# Editing a nanobody against an alphaproteobacterial aldolase

The target is an aldolase from Alphaproteobacteria, possibly just one domain of it.

Target sequence: MADTFKEKGKGEEQKYNLSQELLFKANSRRNKLLGLWLSEQHFGLQGAAAQEYANELVMIDLDAPGIENVIEKIMLDVEKRACKLSEQLLREKIAELQKVAENQVKNEE

Starting nanobody, numbered sequentially along the chain: EVQLVESGGGLVQAGGSLRLSCVASGIILRNNIMAWYRQPPGNERDWVATIFLSTLIYADSVKGRFTVSRDNAKNTLYLQMNSLEPEDTATYYCWDQKNRIWGQGTLVTVSS

Backbone model:
């Protein structure tokens, strides 16, 4: 009986950890894709500069998980660069890239 | 009480290797997002790598040269540093994101 509870608890912990790990991978991938898109489409960044911006977005989410911190950073950058990108359009793009990232991560398993 | 204790720093020649350890107490490392950071002398703290479960993410400057690993039985996080360069000279810190806890750091000096 105790062994059966331990085995079930272990199995559910492994399933929970796998789903959390996939979400972690997908969120990091999404932030990378988002940073590259912003660089190319709105900020005029290319090559190493684009990669650096994308890595900064990934790092912000890793430091304090939550899309609102990432959005806050981006909207400040949009303002500093005088870009025409509304928060609503940004959130729509984030939702789109979330789906792309989730699919990419699932296909890499 | 949550504690992180780094060790393994020292003086090493360029091209050399060094392995850092971060021993944790009060948490289970596997369950947390953990990271390595470094602070070069006179500079700001830079992100090096992050680990969650089996997922590893590295800063571009160390990718291919540094490897993070974890020993769950010893509750210890490792940073294997290969092909060291003088610009890798820094105090290296272990970071627990959930509790926002830093270790005391361990100094790595890479000489020419």
């Amino acid at each position: 009986m105790a062994d059966t509870f331990k085995e079930k608890g272990k199995g559910e912990e492994q399933k929970y950890n796998l789903s959390q790990e996939l979400l972690f991978k997908a969120n990091s991938r999404r932030n990378k894709l988002l940073g590259l898109w912003l660089s190319e489409q709105h900020f005029g960044l290319q090559g190493a500069a684009a990669q650096e911006y994308a890595n900064e977005l990934v790092m912000i989410d890793l430091d304090a998980p939550g899309i609102e911190n990432v959005i806050e950073k981006i909207m400040l950058d949009v303002e500093k660069r005088a870009c025409k990108l509304s928060e609503q359009l940004l959130r729509e793009k984030i939702a789109e890239l979330q789906k792309v990232a989730e699919n990419q991560v699932k296909n890499e398993e | 009480e949550v504690q992180l204790v780094e060790s393994g720093g020292g003086l090493v020649q360029a091209g050399g290797s060094l392995r850092l350890s971060c021993v944790a107490s009060g948490i289970i490392l596997r369950n947390n997002i953990m990271a390595w950071y470094r602070q070069p002398p006179g500079n700001e703290r830079d992100w090096v790598a992050t680990i969650f479960l089996s997922t590893l993410i590295y800063a571009d400057s160390v990718k291919g040269r540094f490897t993070v690993s974890r020993d769950n039985a010893k509750n210890t996080l490792y940073l294997q540093m290969n092909s060291l360069e003088p610009e890798d000279t820094a105090t290296y810190y272990c970071w627990d994101q959930k509790n926002r806890i830093w270790g005391q750091g361990t100094l790595v000096t890479v000489s020419s």

Every structure here is computed, and every effect comes from comparing scores for predicted interfaces, so nothing is measured.

## 1. F52L and S54D

We begin in the binder's CDR2 with F52L and S54D. Phe52 lies against the target's Gln20, Glu21 and Phe24, while Ser54 makes hydrogen bonds to Glu21, one through the backbone.

Predicted affinity falls sharply, and the variant cannot be placed reliably on the target. Leucine may cover less surface than the aromatic ring, and aspartate would set a negative charge beside a glutamate. Either could matter, so we keep the starting design as the parent.

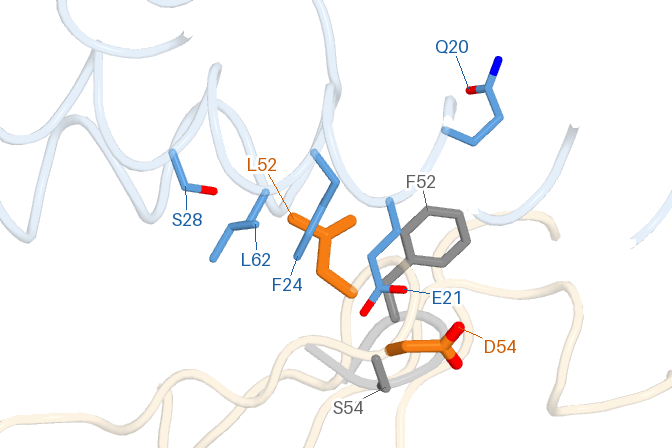
F52L and S54D laid onto the parent's pose near target Gln20, Glu21 and Phe24, with old side chains gray, new ones orange and target residues blue. In every panel, a dashed line is a polar contact in that particular model; the discussion ignores those that don't recur across predictions.

## 2. R30S and T55L

Next come R30S and T55L. The binder's Arg30, in CDR1, has no lasting contact with the target. Thr55, in CDR2, forms backbone and side-chain hydrogen bonds with target Glu21 and rests against Glu21, Phe24 and Lys25.

This variant is inferior by the score, with no trustworthy pose. Leucine has no hydroxyl to offer Glu21, which makes T55L the likelier cause, though R30S could contribute. The parent stays.

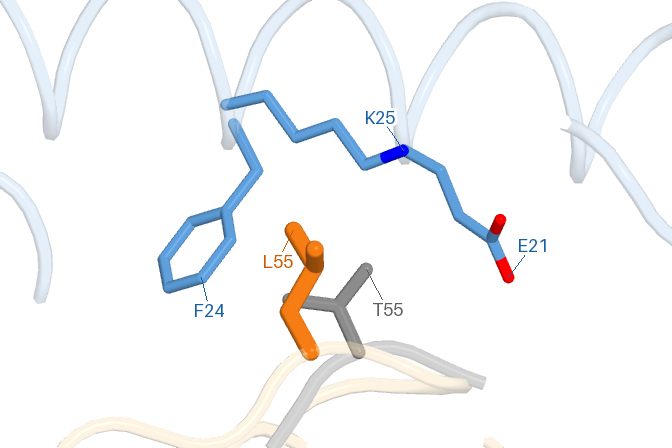
T55L beside target Glu21, Phe24 and Lys25.

## 3. I57Q and R100N

Now take I57Q and R100N. Ile57, in the binder's CDR2, leans on target Phe24, and Arg100, in CDR3, only grazes target Asp63 and Ala64.

Predicted affinity is essentially unchanged. Gln57 still touches Phe24 and adds a hydrogen bond to target Ser28, while Asn100 finds no regular partner. Elsewhere, binder Trp95 meets target Leu62. Position 57 seems able to take a flexible polar side chain, but we carry neither edit forward.

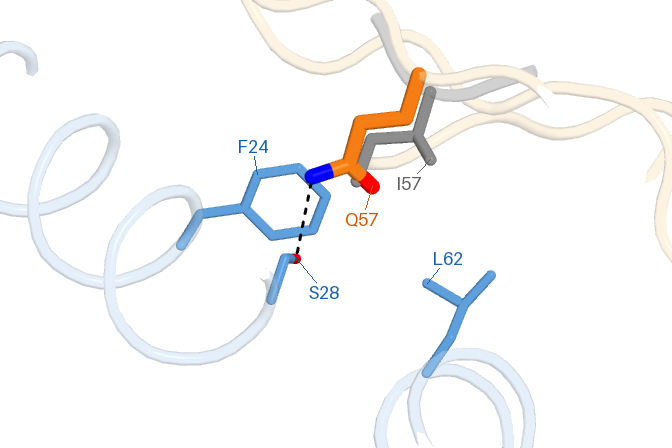
I57Q among target Phe24, Ser28 and Leu62.

## 4. F52L and S54G

Here F52L is paired with S54G. Again, we are replacing the binder's ring against target Gln20, Glu21 and Phe24, and the serine that bonds to Glu21.

The pair is predicted to impair binding, and its placement is uncertain. The drop is smaller than in the first variant, which differs only at position 54, so glycine appears less disruptive than aspartate. That would fit charge repulsion from Glu21. The parent is unchanged.

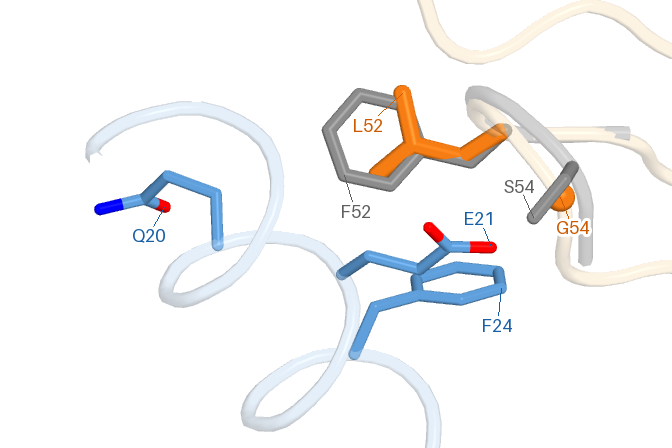
F52L and S54G laid onto the parent's pose beside target Gln20, Glu21 and Phe24.

## 5. S54P and R100Y

Consider S54P with R100Y. The binder's Ser54 is hydrogen-bonded to target Glu21, and Arg100 just brushes target Asp63 and Ala64.

Predicted affinity is far lower, and no convincing pose emerges. Proline lacks both a hydroxyl and a backbone NH, so it cannot donate a hydrogen bond to Glu21, and it may distort the loop. We cannot clear the tyrosine of a role, and we drop both edits.

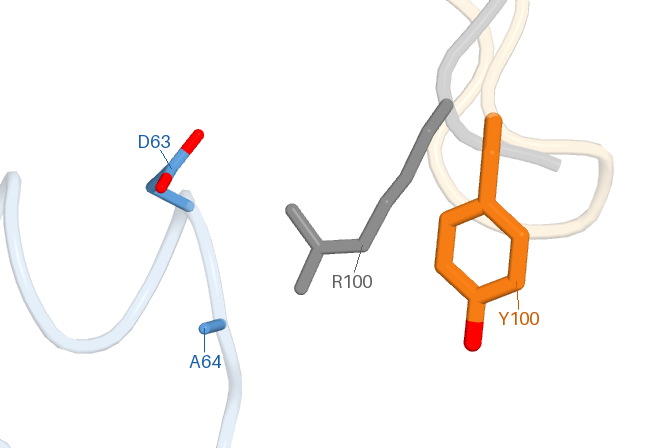
R100Y laid onto the parent's pose near target Asp63 and Ala64.

## 6. F52N and T55L

This variant combines F52N and T55L. Both binder residues touch target Glu21 and Phe24; Phe52 also reaches Gln20, and Thr55 reaches Lys25 and hydrogen-bonds to Glu21.

The edits are predicted to diminish binding greatly, leaving no dependable pose. A nonpolar ring becomes polar just as a hydrogen-bonding side chain becomes nonpolar, so the loop probably mismatches the helix in two places. We stay with the parent.

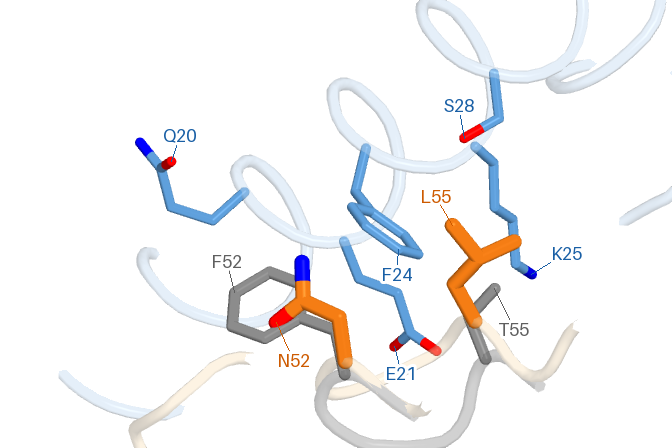
F52N and T55L laid onto the parent's pose along target Gln20, Glu21, Phe24 and Lys25.

## 7. T50A and S54N

Staying in CDR2, we turn to T50A and S54N. The binder's Thr50 contacts target Phe24 and Leu62, and Ser54 bonds to Glu21.

Predicted affinity rises. Ala50 touches only Leu62, and Asn54 retains only the backbone bond to Glu21. Elsewhere, binder Trp47 reaches target Val58, Ile57 reaches Ser28, and Gln97 bonds to the backbone of Leu62, although binder Asp60 loses its bond to Asn55. A smaller residue at 50 may let the surfaces settle together, but the two edits are not separated here. This variant becomes the parent.

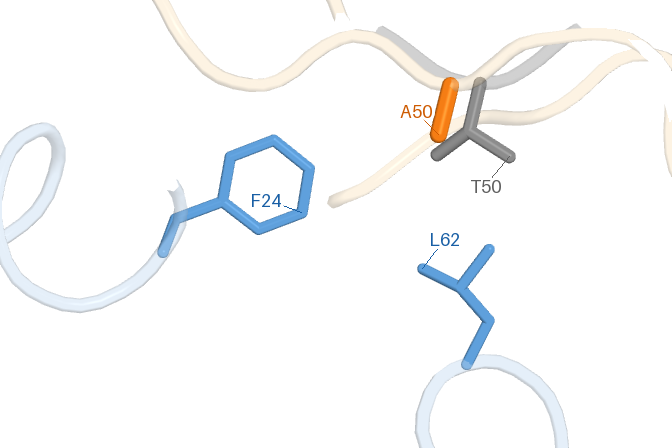
T50A next to target Phe24 and Leu62.

## 8. I57F

We now make a single edit, I57F. In the parent, binder Ile57 sits against target Phe24 and Ser28.

Predicted affinity is lower, and the binding pose is unresolved. Since glutamine was tolerated here earlier, the trouble is plausibly the size and rigidity of the ring. We keep Ile57.

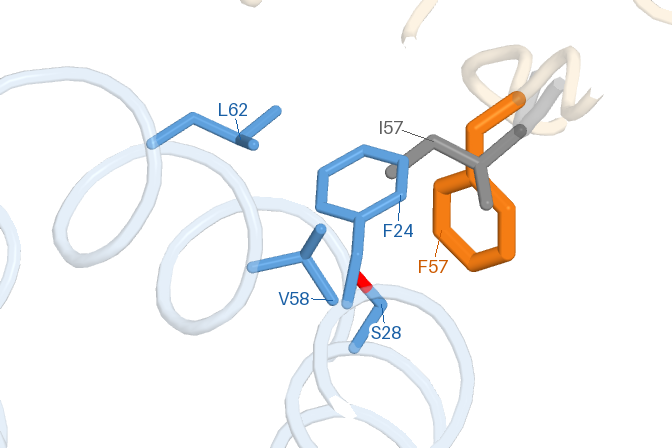
I57F near target Phe24, Ser28, Val58 and Leu62.

## 9. A59L

The next edit is A59L, at the end of CDR2. The binder's Ala59 makes only glancing contact with target Asn55.

This edit is predicted to boost binding substantially. Leu59 now rests against Asn55, and in CDR3, Trp95 and Gln97 gain hydrogen bonds to the backbone of target Leu62 and Asp61, respectively. The longer side chain probably fills a gap and steadies the nanobody along this helix. With only one edit, we can credit the leucine, and we carry it forward.

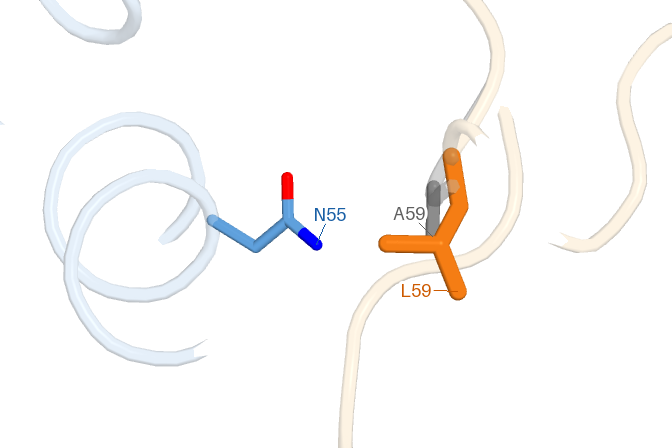
A59L beside target Asn55.

## 10. L56P and I57M

Now we change two neighbors, with L56P and I57M. The binder's Leu56 has no consistent target contact, while Ile57 touches target Phe24 and Ser28.

By the score, the variant is inferior to the parent. Pro56 also stays clear of the target, and Met57 keeps both contacts while adding target Leu62. The contacts do not explain the loss, which reminds us that touching more need not mean fitting better. Neither edit is kept.

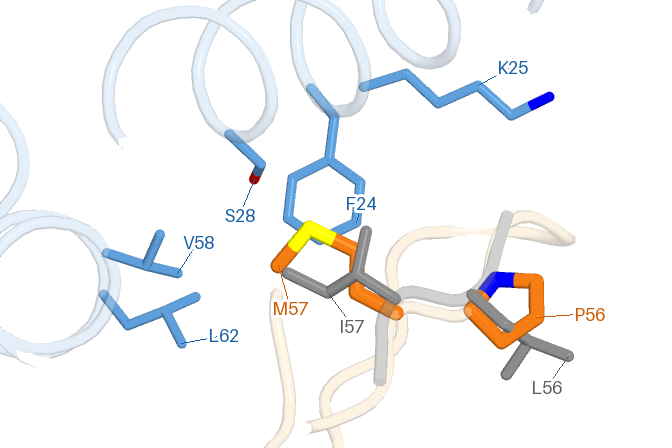
L56P and I57M near target Phe24, Lys25, Ser28 and Leu62.

## 11. I51P and N54G

Next are I51P and N54G. The binder's Ile51 scarcely reaches target Phe24, and Asn54 makes its backbone bond to Glu21.

Predicted affinity drops steeply, and the variant has no reliable pose. Proline could disrupt the strand leading into the loop, while glycine could loosen the turn that faces Glu21. We cannot apportion the effect, and the parent stands.

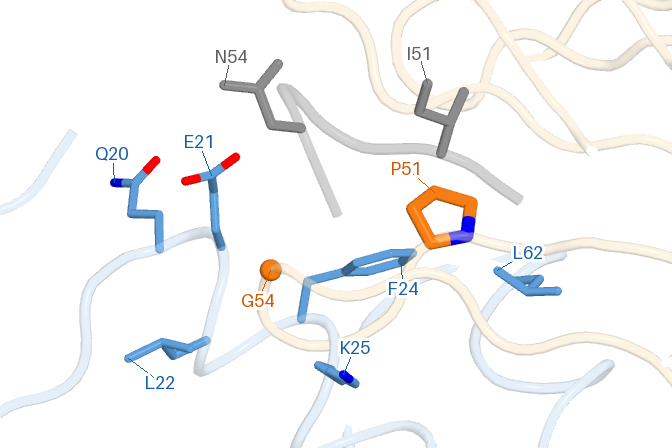
I51P and N54G laid onto the parent's pose near target Glu21, Phe24 and Lys25.

## 12. I33V and L56P

This time L56P comes with I33V. Ile33, in the binder's CDR1, presses on target Phe24, and Leu56 has no stable partner on the target.

The variant is superior by the score. Val33 still meets Phe24, and Pro56 makes no steady contact. Binder Ile57 gains target Lys25, while Thr55 lets go of Phe24, suggesting a small adjustment around that ring. Proline at 56 is evidently acceptable, which casts suspicion on the methionine in variant 10. Neither edit is isolated, and both enter the new parent.

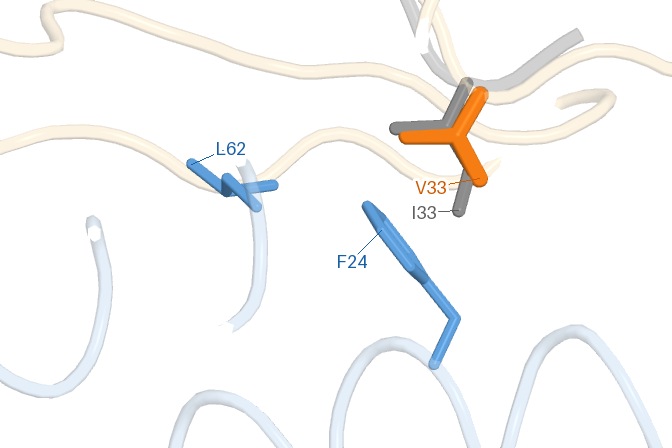
I33V near target Phe24 and Leu62.

## 13. F52D

We return to position 52 with F52D alone. The binder's Phe52 spans target Gln20, Glu21 and Phe24.

The edit is predicted to impair binding severely, and no credible pose is found. Aspartate removes the ring and brings a negative charge close to Glu21. Together with the leucine and asparagine variants, this suggests that the site needs a broad nonpolar face. Phe52 stays.

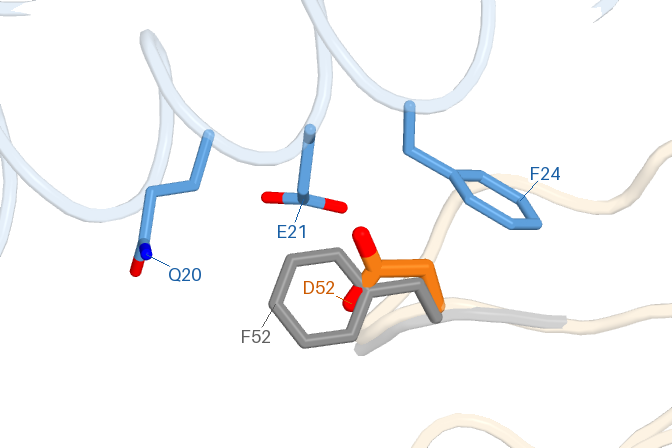
F52D laid onto the parent's pose beside target Gln20, Glu21 and Phe24.

## 14. N54S

With N54S we restore the starting residue. In the parent, binder Asn54 holds target Glu21 through a backbone hydrogen bond.

Predicted affinity stays about level. Ser54 keeps that bond and regains a side-chain bond to Glu21, apparently for no net benefit. This hints that T50A supplied the gain in variant 7, although the background has since changed. We keep Asn54.

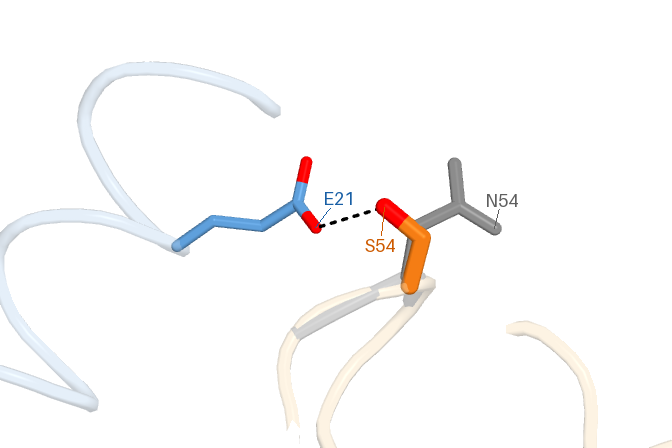
N54S beside target Glu21.

## 15. A50I

Now comes A50I. The binder's Ala50 touches only Leu62 on the target.

Predicted affinity falls. Ile50 contacts both Phe24 and Leu62; binder Trp47 gains target Asn55, Thr55 regains Phe24, and Arg100 forms a salt bridge with Asp63. However, binder Tyr37 loses its hydrogen bond to Asp63, Trp47 leaves Leu62, and Ile57 leaves Lys25. The larger side chain may act as a wedge that shifts the interface, so we retain alanine.

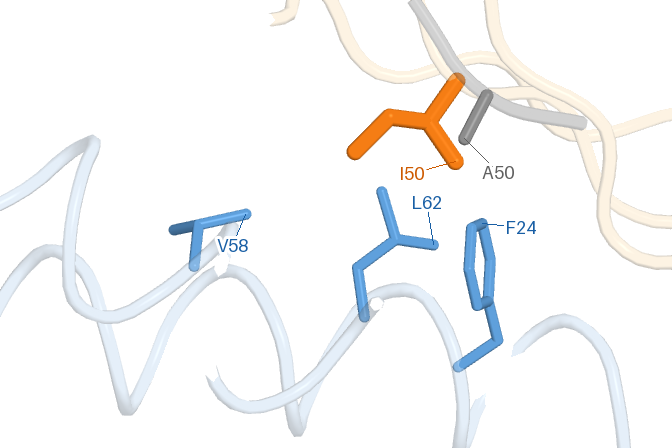
A50I among target Phe24, Val58 and Leu62.

## 16. Q97E and R100P

In CDR3, we make Q97E and R100P. The binder's Gln97 hydrogen-bonds to the backbone of target Asp61 and Leu62 and lies against Pro65. Arg100 bonds to the backbone of Asp63.

The pair is predicted to diminish binding markedly, with the pose left in doubt. Glutamate cannot donate hydrogen bonds as glutamine does, and it adds negative charge beside two aspartates. Proline removes the arginine's donors and may reshape the loop. Either could be responsible, and both are discarded.

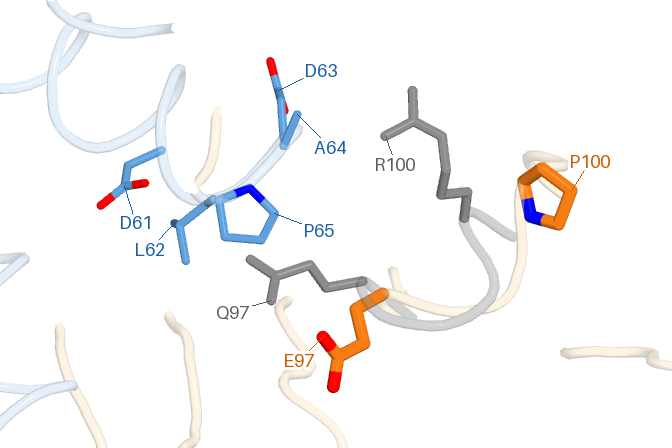
Q97E and R100P laid onto the parent's pose along target Asp61, Leu62, Asp63, Ala64 and Pro65.

## What the predictions favor

The best design is variant 12, carrying I33V, T50A, S54N, L56P and A59L. Its interface is modelled with confidence, and its predicted affinity is far higher than that of the starting nanobody.

Final sequence: EVQLVESGGGLVQAGGSLRLSCVASGIILRNNVMAWYRQPPGNERDWVAAIFLNTPIYLDSVKGRFTVSRDNAKNTLYLQMNSLEPEDTATYYCWDQKNRIWGQGTLVTVSS

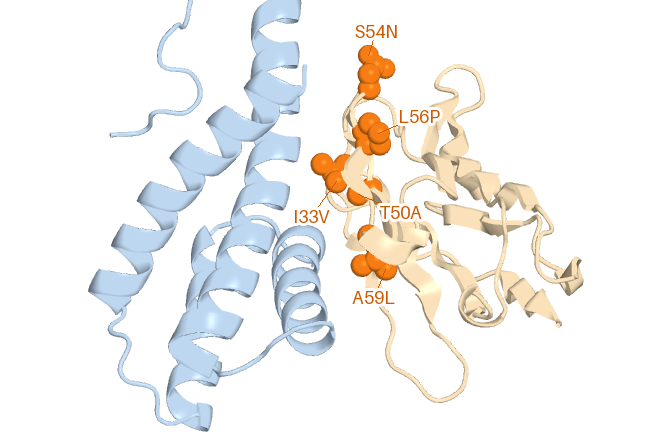
The final complex, with the target pale blue, the binder pale orange and side chains that differ from the start as orange spheres.

Along the target helix bearing Glu21 and Phe24, the predictions favor binder Phe52 and the nonpolar Val33 and Ile57 around Phe24, with Leu53 against Asn17 and Glu21. For Glu21 itself, they favor neutral hydrogen-bonding residues: serine or asparagine at 54, and threonine at 55.

Across target Asn55 to Pro65, they favor a small side chain at binder position 50 and leucine at 59, the clearest single gain. Framework Trp47 covers target Val58, Met59 and Leu62, and Tyr37 bonds to Asp63. In CDR3, Trp95, Gln97 and Arg100 hydrogen-bond to the target backbone from Asp61 to Asp63, so donors appear to suit this stretch.

The predictions argue against losing the ring at 52, adding bulk at 50 or placing a ring at 57. Less firmly, because most of the evidence comes from paired edits, they disfavor leucine at 55, proline at 51, 54 or 100, and acidic side chains facing the target's Glu21, Asp61 or Asp63.